# Reading the interface between a minibinder and a BLUF domain-containing protein

The target is a BLUF domain-containing protein from Gammaproteobacteria.

Target sequence: MFLTRLIYVSTLSECCDSKALDEILTISRDHNRQSHLTGLLSHNQKYFLQCIEGSREAVNHTYNHILNDKRHERVTILYFKEVDCREFGDWSMGDIPQSNLTELLNLQFSTSDQFNPYEMSGEGAYKMLLELKQNLPSE

The binder is a 70-residue miniprotein.

Starting design: MSEKDFRKRFRRRLRIIARIAKEMGDEDMLEAIEELDEYADNFSDEDARRALERYIRAFLRYAIEYARSQ

The predicted pose of the binder on its target:
């Protein structure tokens, strides 16, 4: 069975408020536990940058649901690879809101000075998430 | 990237790092950042550009370590 890592960026709909974000996190964690998915969600008021890891089937199935979610738009894959091990296995969905750390790491891994994951390479996005996980407590 | 685009991007990056240096209370770092900003205004050759990028990466690394500890 192939272990797969997918990273995508999307733009939040205008109707996506803090309540919608909390609901997304709760639903994602429940779904991911059932489907043996792990990952991180980095976000601000405009953008999602999400990584999910799991079987090829589970990742593709979940991505189809992500594409159909009306709470965001312009879903764009930055990274999709078969991998040997999980990097984010401690989290069903780790929550990474915007912070000084995310702002500074964006300067390191993006050509844009503002957080805009559409302007990140897939490897840049992956490395940024690897750095961010270091400060995220285990679930 | 043109010199104008480089300077504009460089100054925006410095402003972000300076804001965090102010939160740190690190007056020496703030003074160094101001000196670096003035240097960027006065030089435009490729060697100076590389030096500016090297220094801003050093400041960025220091600021990242601070932010991790918060």
């Amino acid at each position: 069975m192939f272990l797969t890592r997918l990273i995508y960026v999307s733009t939040l709909s205008e109707c996506c408020d803090s309540k919608a974000l909390d609901e997304i996190l709760t639903i994602s964690r429940d779904h991911n536990r059932q489907s043996h998915l792990t990952g991180l969600l980095s976000h601000n008021q405009k953008y999602f940058l999400q990584c999910i890891e799991g079987s090829r089937e589970a990742v593709n199935h979940t991505y189809n649901h992500i594409l159909n979610d009306k709470r965001h738009e312009r879903v764009t894959i930055l990274y999709f690879k078969e991998v040997d091990c999980r990097e984010f296995g401690d989290w069903s969905m780790g929550d990474i809101p915007q912070s000084n750390l995310t702002e500074l790491l964006n300067l390191q891994f993006s050509t844009s000075d503002q957080f805009n994951p559409y302007e990140m390479s897939g490897e840049g996005a992956y490395k940024m998430l690897l750095e961010l996980k270091q400060n995220l407590p285990s679930e | 990237m043109s010199e104008k685009d480089f300077r504009k991007r460089f100054r925006r990056r410095l402003r972000i790092i300076a804001r965090i240096a102010k939160e740190m209370g690190d007056e020496d770092m703030l003074e160094a950042i101001e000196e670096l900003d003035e240097y960027a205004d006065n030089f435009s050759d490729e060697d100076a550009r590389r030096a500016l990028e090297r220094y801003i990466r050093a400041f960025l690394r220091y600021a990242i370590e601070y932010a991790r500890s918060q």

The site includes a helical stretch of the target from N100 to Q108, the loop residues T111 and D113, and the helical residues E131, Q134 and N135. The binder meets it with helices 1 and 3. Below, residues numbered 100 or higher belong to the target, and all others to the binder.

All structures and outcomes here are computational predictions, not measurements. Each mutant is made from, and compared with, the incumbent: the best design so far.

## 1. E23→G and A63→D

Problem: What do E23→G and A63→D together do to predicted affinity for the target?

Solution: They lower it sharply. In the incumbent, E23 on helix 1 hydrogen-bonds to N100, and A63 on helix 3 rests against L104. The mutant cannot be placed reliably on the target. Glycine removes a hydrogen-bonding side chain and tends to loosen helices, while aspartate brings charge to a leucine surface. Either could be responsible, and both are dropped.

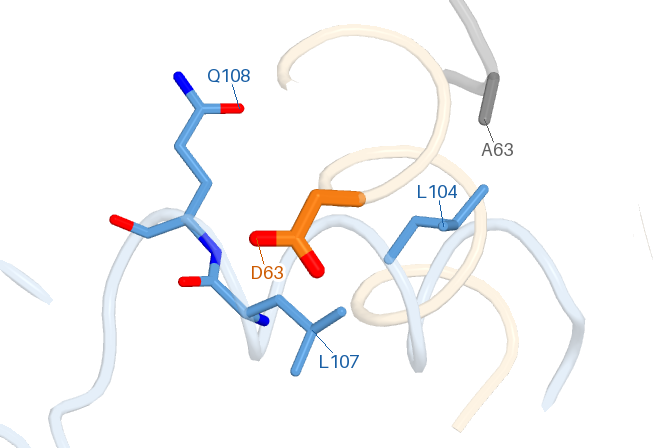
A63→D, laid onto the earlier design's pose, near L104, L107 and Q108, with the old side chain gray, the new one orange and target residues blue. These views use one predicted model apiece and draw its polar contacts as dashes; the discussion ignores those that don't recur across predictions.

## 2. I64→M

Problem: If I64→M were made, would predicted binding suffer?

Solution: Yes, badly. I64 on helix 3 packs against L104 and L105. Methionine keeps both and reaches L101, but R68 loses hydrogen bonds to N135 and the E131 backbone. The longer side chain may shift how the end of the helix sits. I64 stays.

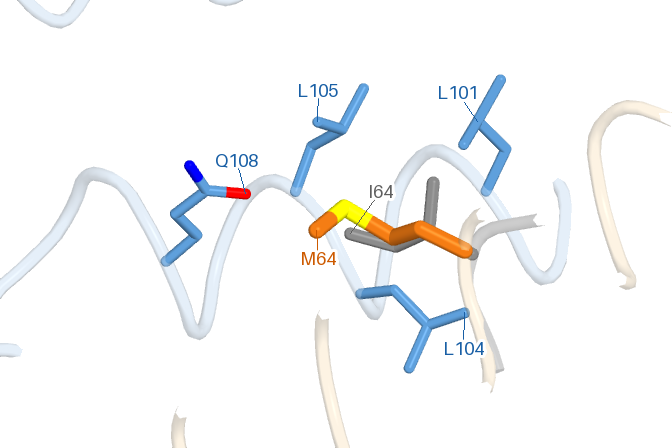
I64→M beside the target's L101, L104, L105 and Q108.

## 3. R9→T

Problem: Compared with the incumbent, does the R9→T mutant have better predicted binding?

Solution: No, it declines steeply. R9 on helix 1 lies against T111 and hydrogen-bonds to the backbone of S110 and T111. Threonine makes no lasting contact, and R68 also slips off L101. Arginine's length and hydrogen-bond donors probably let it fasten onto a loop that threonine cannot reach. R9 is retained.

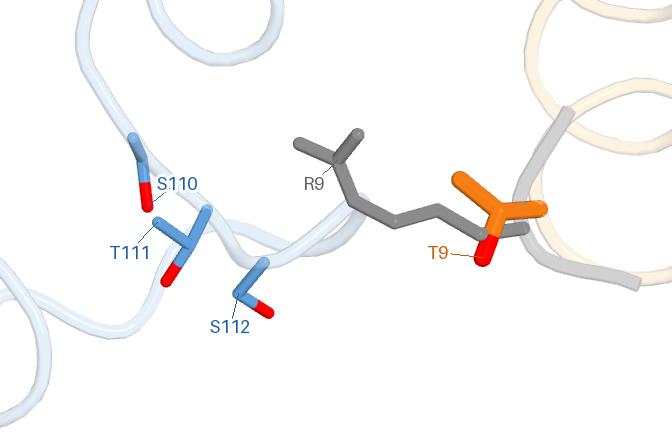
R9→T with the target's S110, T111 and S112.

## 4. I64→L

Problem: If the binder carried I64→L, would its predicted binding get stronger?

Solution: No, it would weaken greatly. Leucine still meets L104 and L105, but A67 leaves N100 and L101, and the R68 backbone loses its hydrogen bond to N135. Leucine and isoleucine differ in branching rather than size, which suggests that exact shape matters here. The incumbent stands.

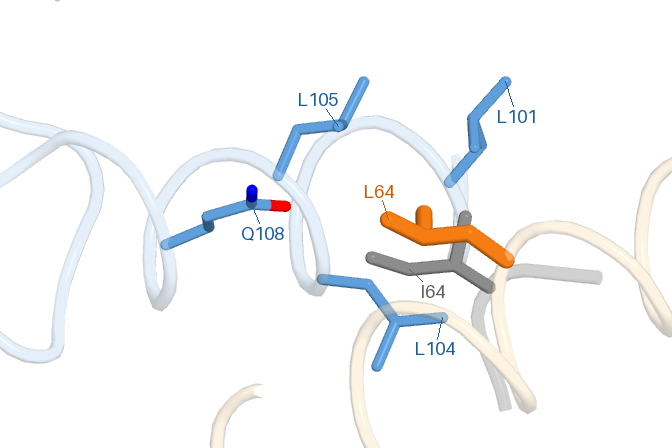
I64→L among L101, L104, L105 and Q108 of the target.

## 5. R13→M

Problem: What does R13→M do to predicted affinity?

Solution: It lowers it a great deal. R13 on helix 1 only grazes L107 and D113, yet the methionine mutant has no dependable pose. Such light contacts do not explain the loss, although positive charge near the acidic D113 may help orient the binder. The change is discarded.

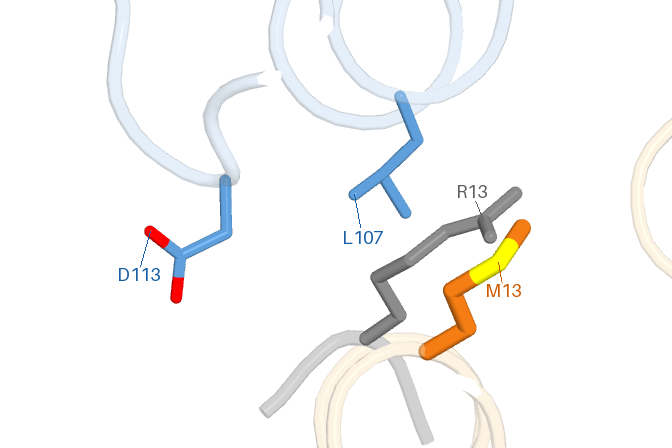
R13→M near the target's L107 and D113.

## 6. I56→F and A63→L

Problem: If I56→F and A63→L were made, would predicted binding suffer?

Solution: No, it would improve. Both sit on helix 3. I56 has no persistent target contact, whereas phenylalanine brushes L107. Leucine at 63 meets L104 as alanine does, but offers more nonpolar surface. Elsewhere, I20 gains packing with E103, while R12 loses its packing with D113, and R19 and A67 lose contacts with N100.

Fuller coverage of the target's leucines plausibly outweighs those losses, though neither change can be credited alone. This mutant becomes the incumbent.

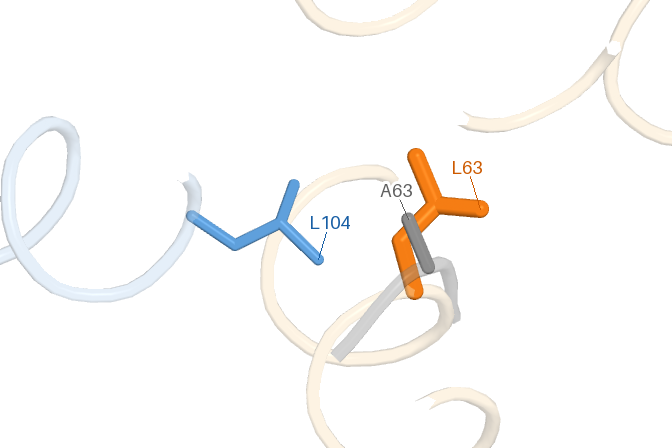
A63→L next to the target's L104.

## 7. R68→K

Problem: Against the incumbent, does the R68→K mutant show improved binding in the prediction?

Solution: Yes, it does. Near the end of helix 3, R68 forms a salt bridge with E131, packs against Q134 and N135, and hydrogen-bonds to N135 and the E131 backbone. Lysine keeps the salt bridge and the hydrogen bond from its own backbone to N135. It now packs against L101, E131 and N135 and hydrogen-bonds to Q134, while R57 gains a hydrogen bond to the L107 backbone.

Lysine's slimmer tip may fit this corner better while preserving the charge. K68 joins F56 and L63 in the incumbent.

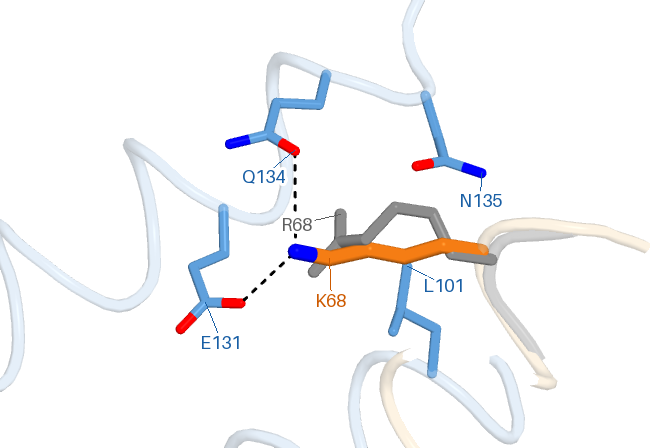
R68→K with L101, E131, Q134 and N135 of the target.

## 8. R57→W

Problem: If the binder carried R57→W, would its predicted binding get stronger?

Solution: No, it would stay about the same. On helix 3, tryptophan gives up the hydrogen bond from R57 to the L107 backbone and only skims L107 and Q108. Meanwhile, R61 gains a hydrogen bond to Q108. The exchange may balance out, or the original bond may matter little. R57 stays.

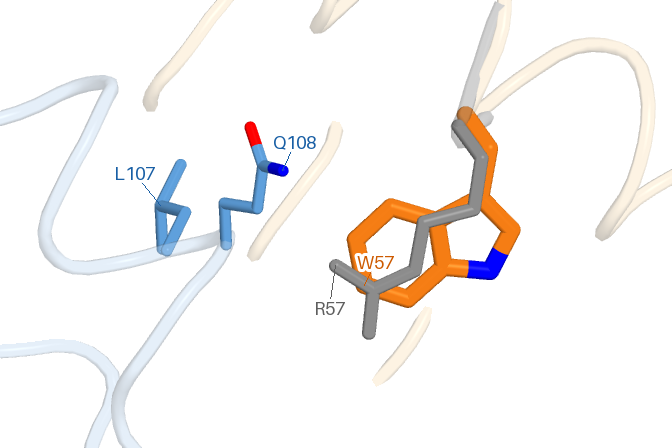
R57→W near the target's L107 and Q108.

## 9. L60→M

Problem: What does L60→M do to predicted affinity?

Solution: It lowers it. L60 on helix 3 nestles against L104, L107 and Q108, but methionine misses Q108. The hydrogen bond from R57 to L107 and the salt bridge from R61 to E131 also disappear, although E65 no longer sits near the like-charged E131. Branched leucine probably seats the helix better than flexible methionine. L60 is kept.

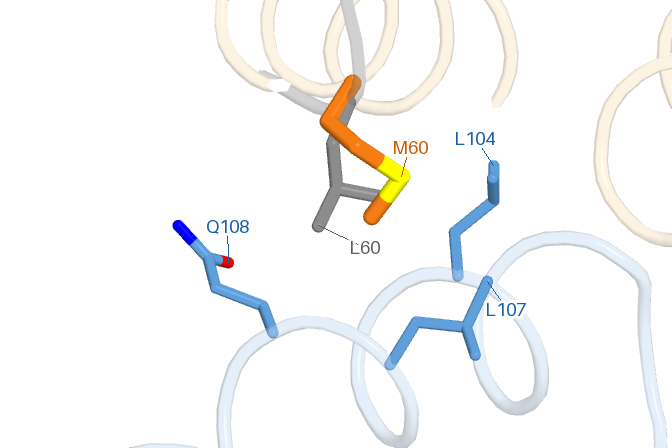
L60→M against L104, L107 and Q108 of the target.

## 10. R57→W and L63→Y

Problem: If R57→W and L63→Y were made, would predicted binding suffer?

Solution: Yes, severely. W57 trades the hydrogen bond to L107 for packing against Q108, and Y63 meets L104 as leucine does. Packing with E103 passes from I20 to I16. Because R57→W alone makes little difference, suspicion falls on tyrosine, whose rigid, polar-tipped ring may fit poorly beside L104. Neither change is adopted.

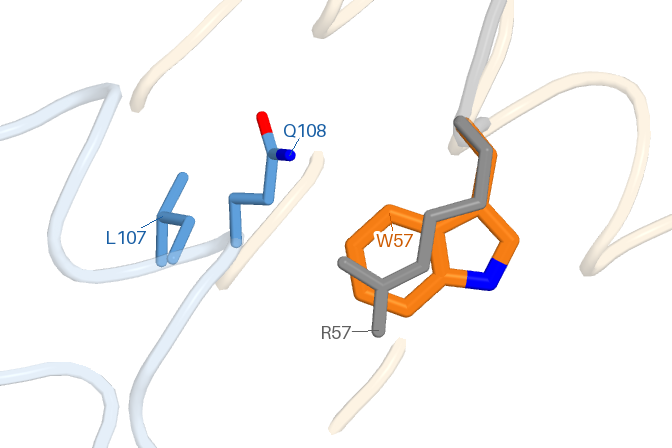
R57→W in the double mutant, with the target's L107 and Q108.

## 11. F56→M and K68→Q

Problem: Relative to the incumbent, does the mutant with F56→M and K68→Q have better predicted binding?

Solution: No, it is far weaker. M56 loses phenylalanine's light touch on L107. Q68 keeps its contacts with L101 and N135, but replaces the E131 salt bridge with a hydrogen bond and loses the bond to Q134. R57 also lets go of L107.

New contacts, a salt bridge from R13 to D113 and packing of I17 against L107, do not compensate. Losing the charge at 68 is a plausible cause, but the two changes are not separated. The incumbent remains.

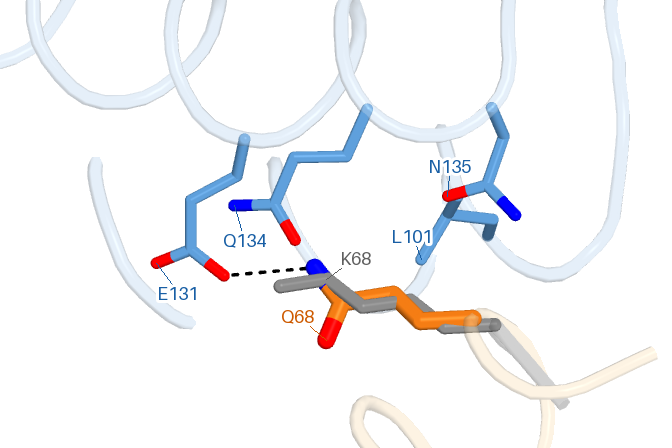
K68→Q with the target's L101, E131, Q134 and N135.

## 12. I17→T and I64→V

Problem: If the binder carried I17→T and I64→V, would its predicted binding get stronger?

Solution: No, it would weaken dramatically. On helix 1, T17 grazes L104 and L107 just as I17 does. V64 still meets L104 and L105, while R57 loses its hydrogen bond to L107. These contacts say little about so large a drop. Both changes remove nonpolar bulk near the target's leucines, so either may loosen the fit. Both are rejected.

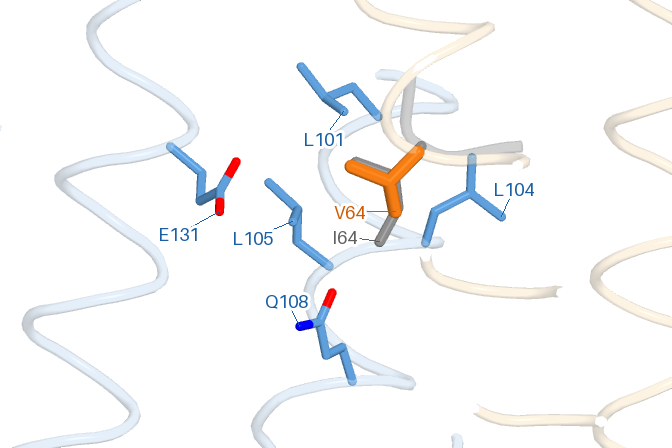
I64→V with L101, L104, L105, Q108 and E131 of the target.

## 13. I20→V and A67→V

Problem: What do I20→V and A67→V do to predicted affinity?

Solution: Nothing meaningful. On helix 1, V20 keeps isoleucine's packing with N100 and L104 but loses E103, which I16 picks up. On helix 3, V67 meets L101 as alanine does, while L63 loses contact with L104. One side chain shrinks and the other grows, so their effects may cancel, or both may be small. The incumbent is unchanged.

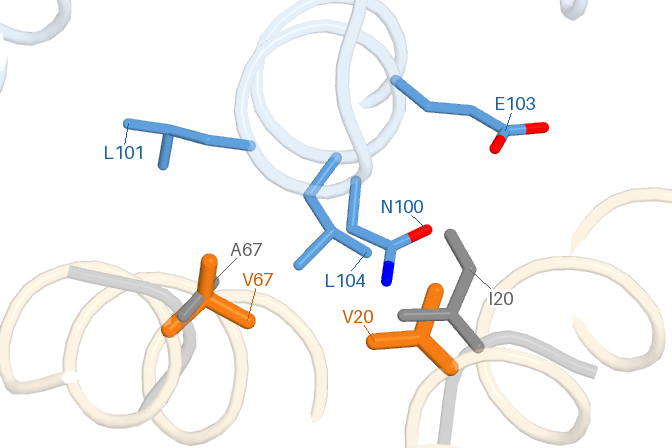
I20→V and A67→V with the target's N100, L101, E103 and L104.

## 14. D45→T

Problem: If D45→T were made, would predicted binding suffer?

Solution: No, it would hold steady. Position 45 lies in a binder loop, where neither side chain makes a lasting target contact. Removing this charge apparently matters little to the interface. D45 stays.

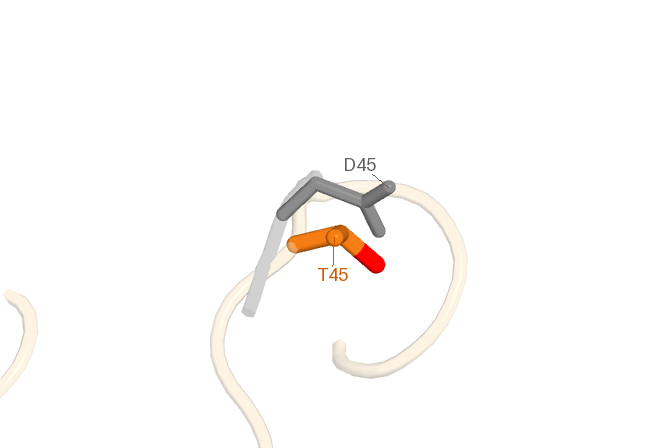
D45→T, with no target residue close enough to be drawn.

## 15. I64→R

Problem: Compared with the incumbent, does the I64→R mutant bind better in the prediction?

Solution: No, it is far worse. Where isoleucine packs against L104 and L105, arginine leaves the binder without a reliable pose. A long, charged side chain probably suits neither the shape nor the chemistry of this leucine surface. I64 is retained.

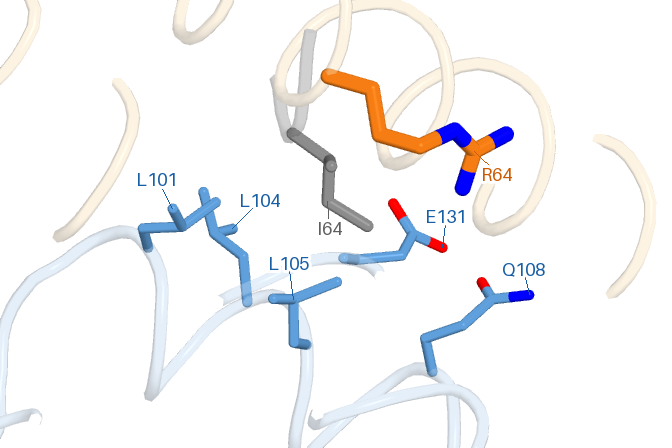
I64→R, laid onto the earlier design's pose, with the target's L101, L104, L105, Q108 and E131.

## 16. R13→H and I17→H

Problem: If the binder carried R13→H and I17→H, would its predicted binding get stronger?

Solution: No, it would weaken greatly. In the incumbent, R13 packs against L107, and I17 lightly touches L104 and L107. The mutant has no trustworthy pose. Histidine lacks arginine's reach and dependable charge, and is more polar than isoleucine. The failure of R13→M makes position 13 a suspect, but position 17 may contribute. Neither change is kept.

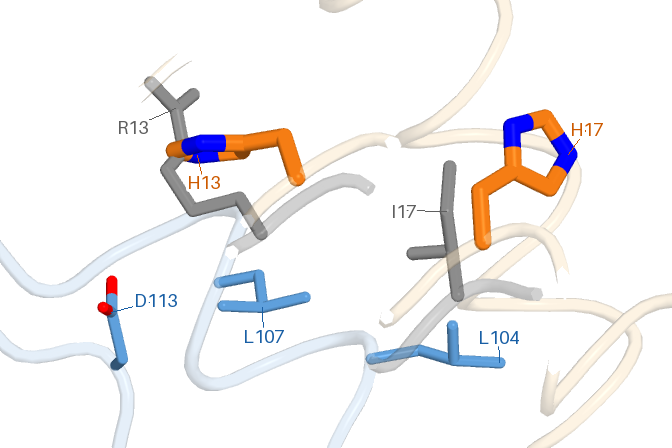
R13→H and I17→H, laid onto the earlier design's pose, with the target's L104, L107 and D113.

## The final design

The best design is mutant 7, carrying I56→F, A63→L and R68→K. Its interface is modelled with confidence, and its predicted binding is far better than that of the starting design.

Final sequence: MSEKDFRKRFRRRLRIIARIAKEMGDEDMLEAIEELDEYADNFSDEDARRALERYFRAFLRYLIEYAKSQ

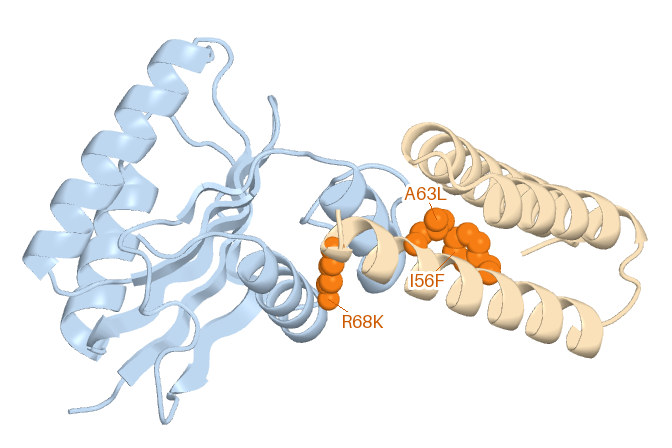
The whole final complex, with the target pale blue, the binder pale orange and the side chains that differ from the start shown as orange spheres.

## What this target wants

The predictions favor closely fitted nonpolar side chains over the target's L101, L104, L105 and L107. Isoleucine at 64 fares better than every replacement tried, leucine beats methionine at 60, and F56 with L63 improves on the starting pair. I16, I20 and A67 complete this surface, with valines at 20 and 67 tolerated together.

Around the edges, the predictions favor long, positive side chains: R9 to reach the T111 backbone, R13 near L107 and D113, and lysine at 68 to pair with E131 and bond to Q134. R12, R19 and R61 form further salt bridges with D113, E103 and E131, respectively, though none is tested directly. Positions 45 and 57 accept the single changes tried.

The predictions argue against reshaping position 64, putting charge against the leucine surface, and replacing R9 or R13. On the less direct evidence of paired changes, they also disfavor tyrosine at 63, polar residues at 17 and loss of the positive charge at 68.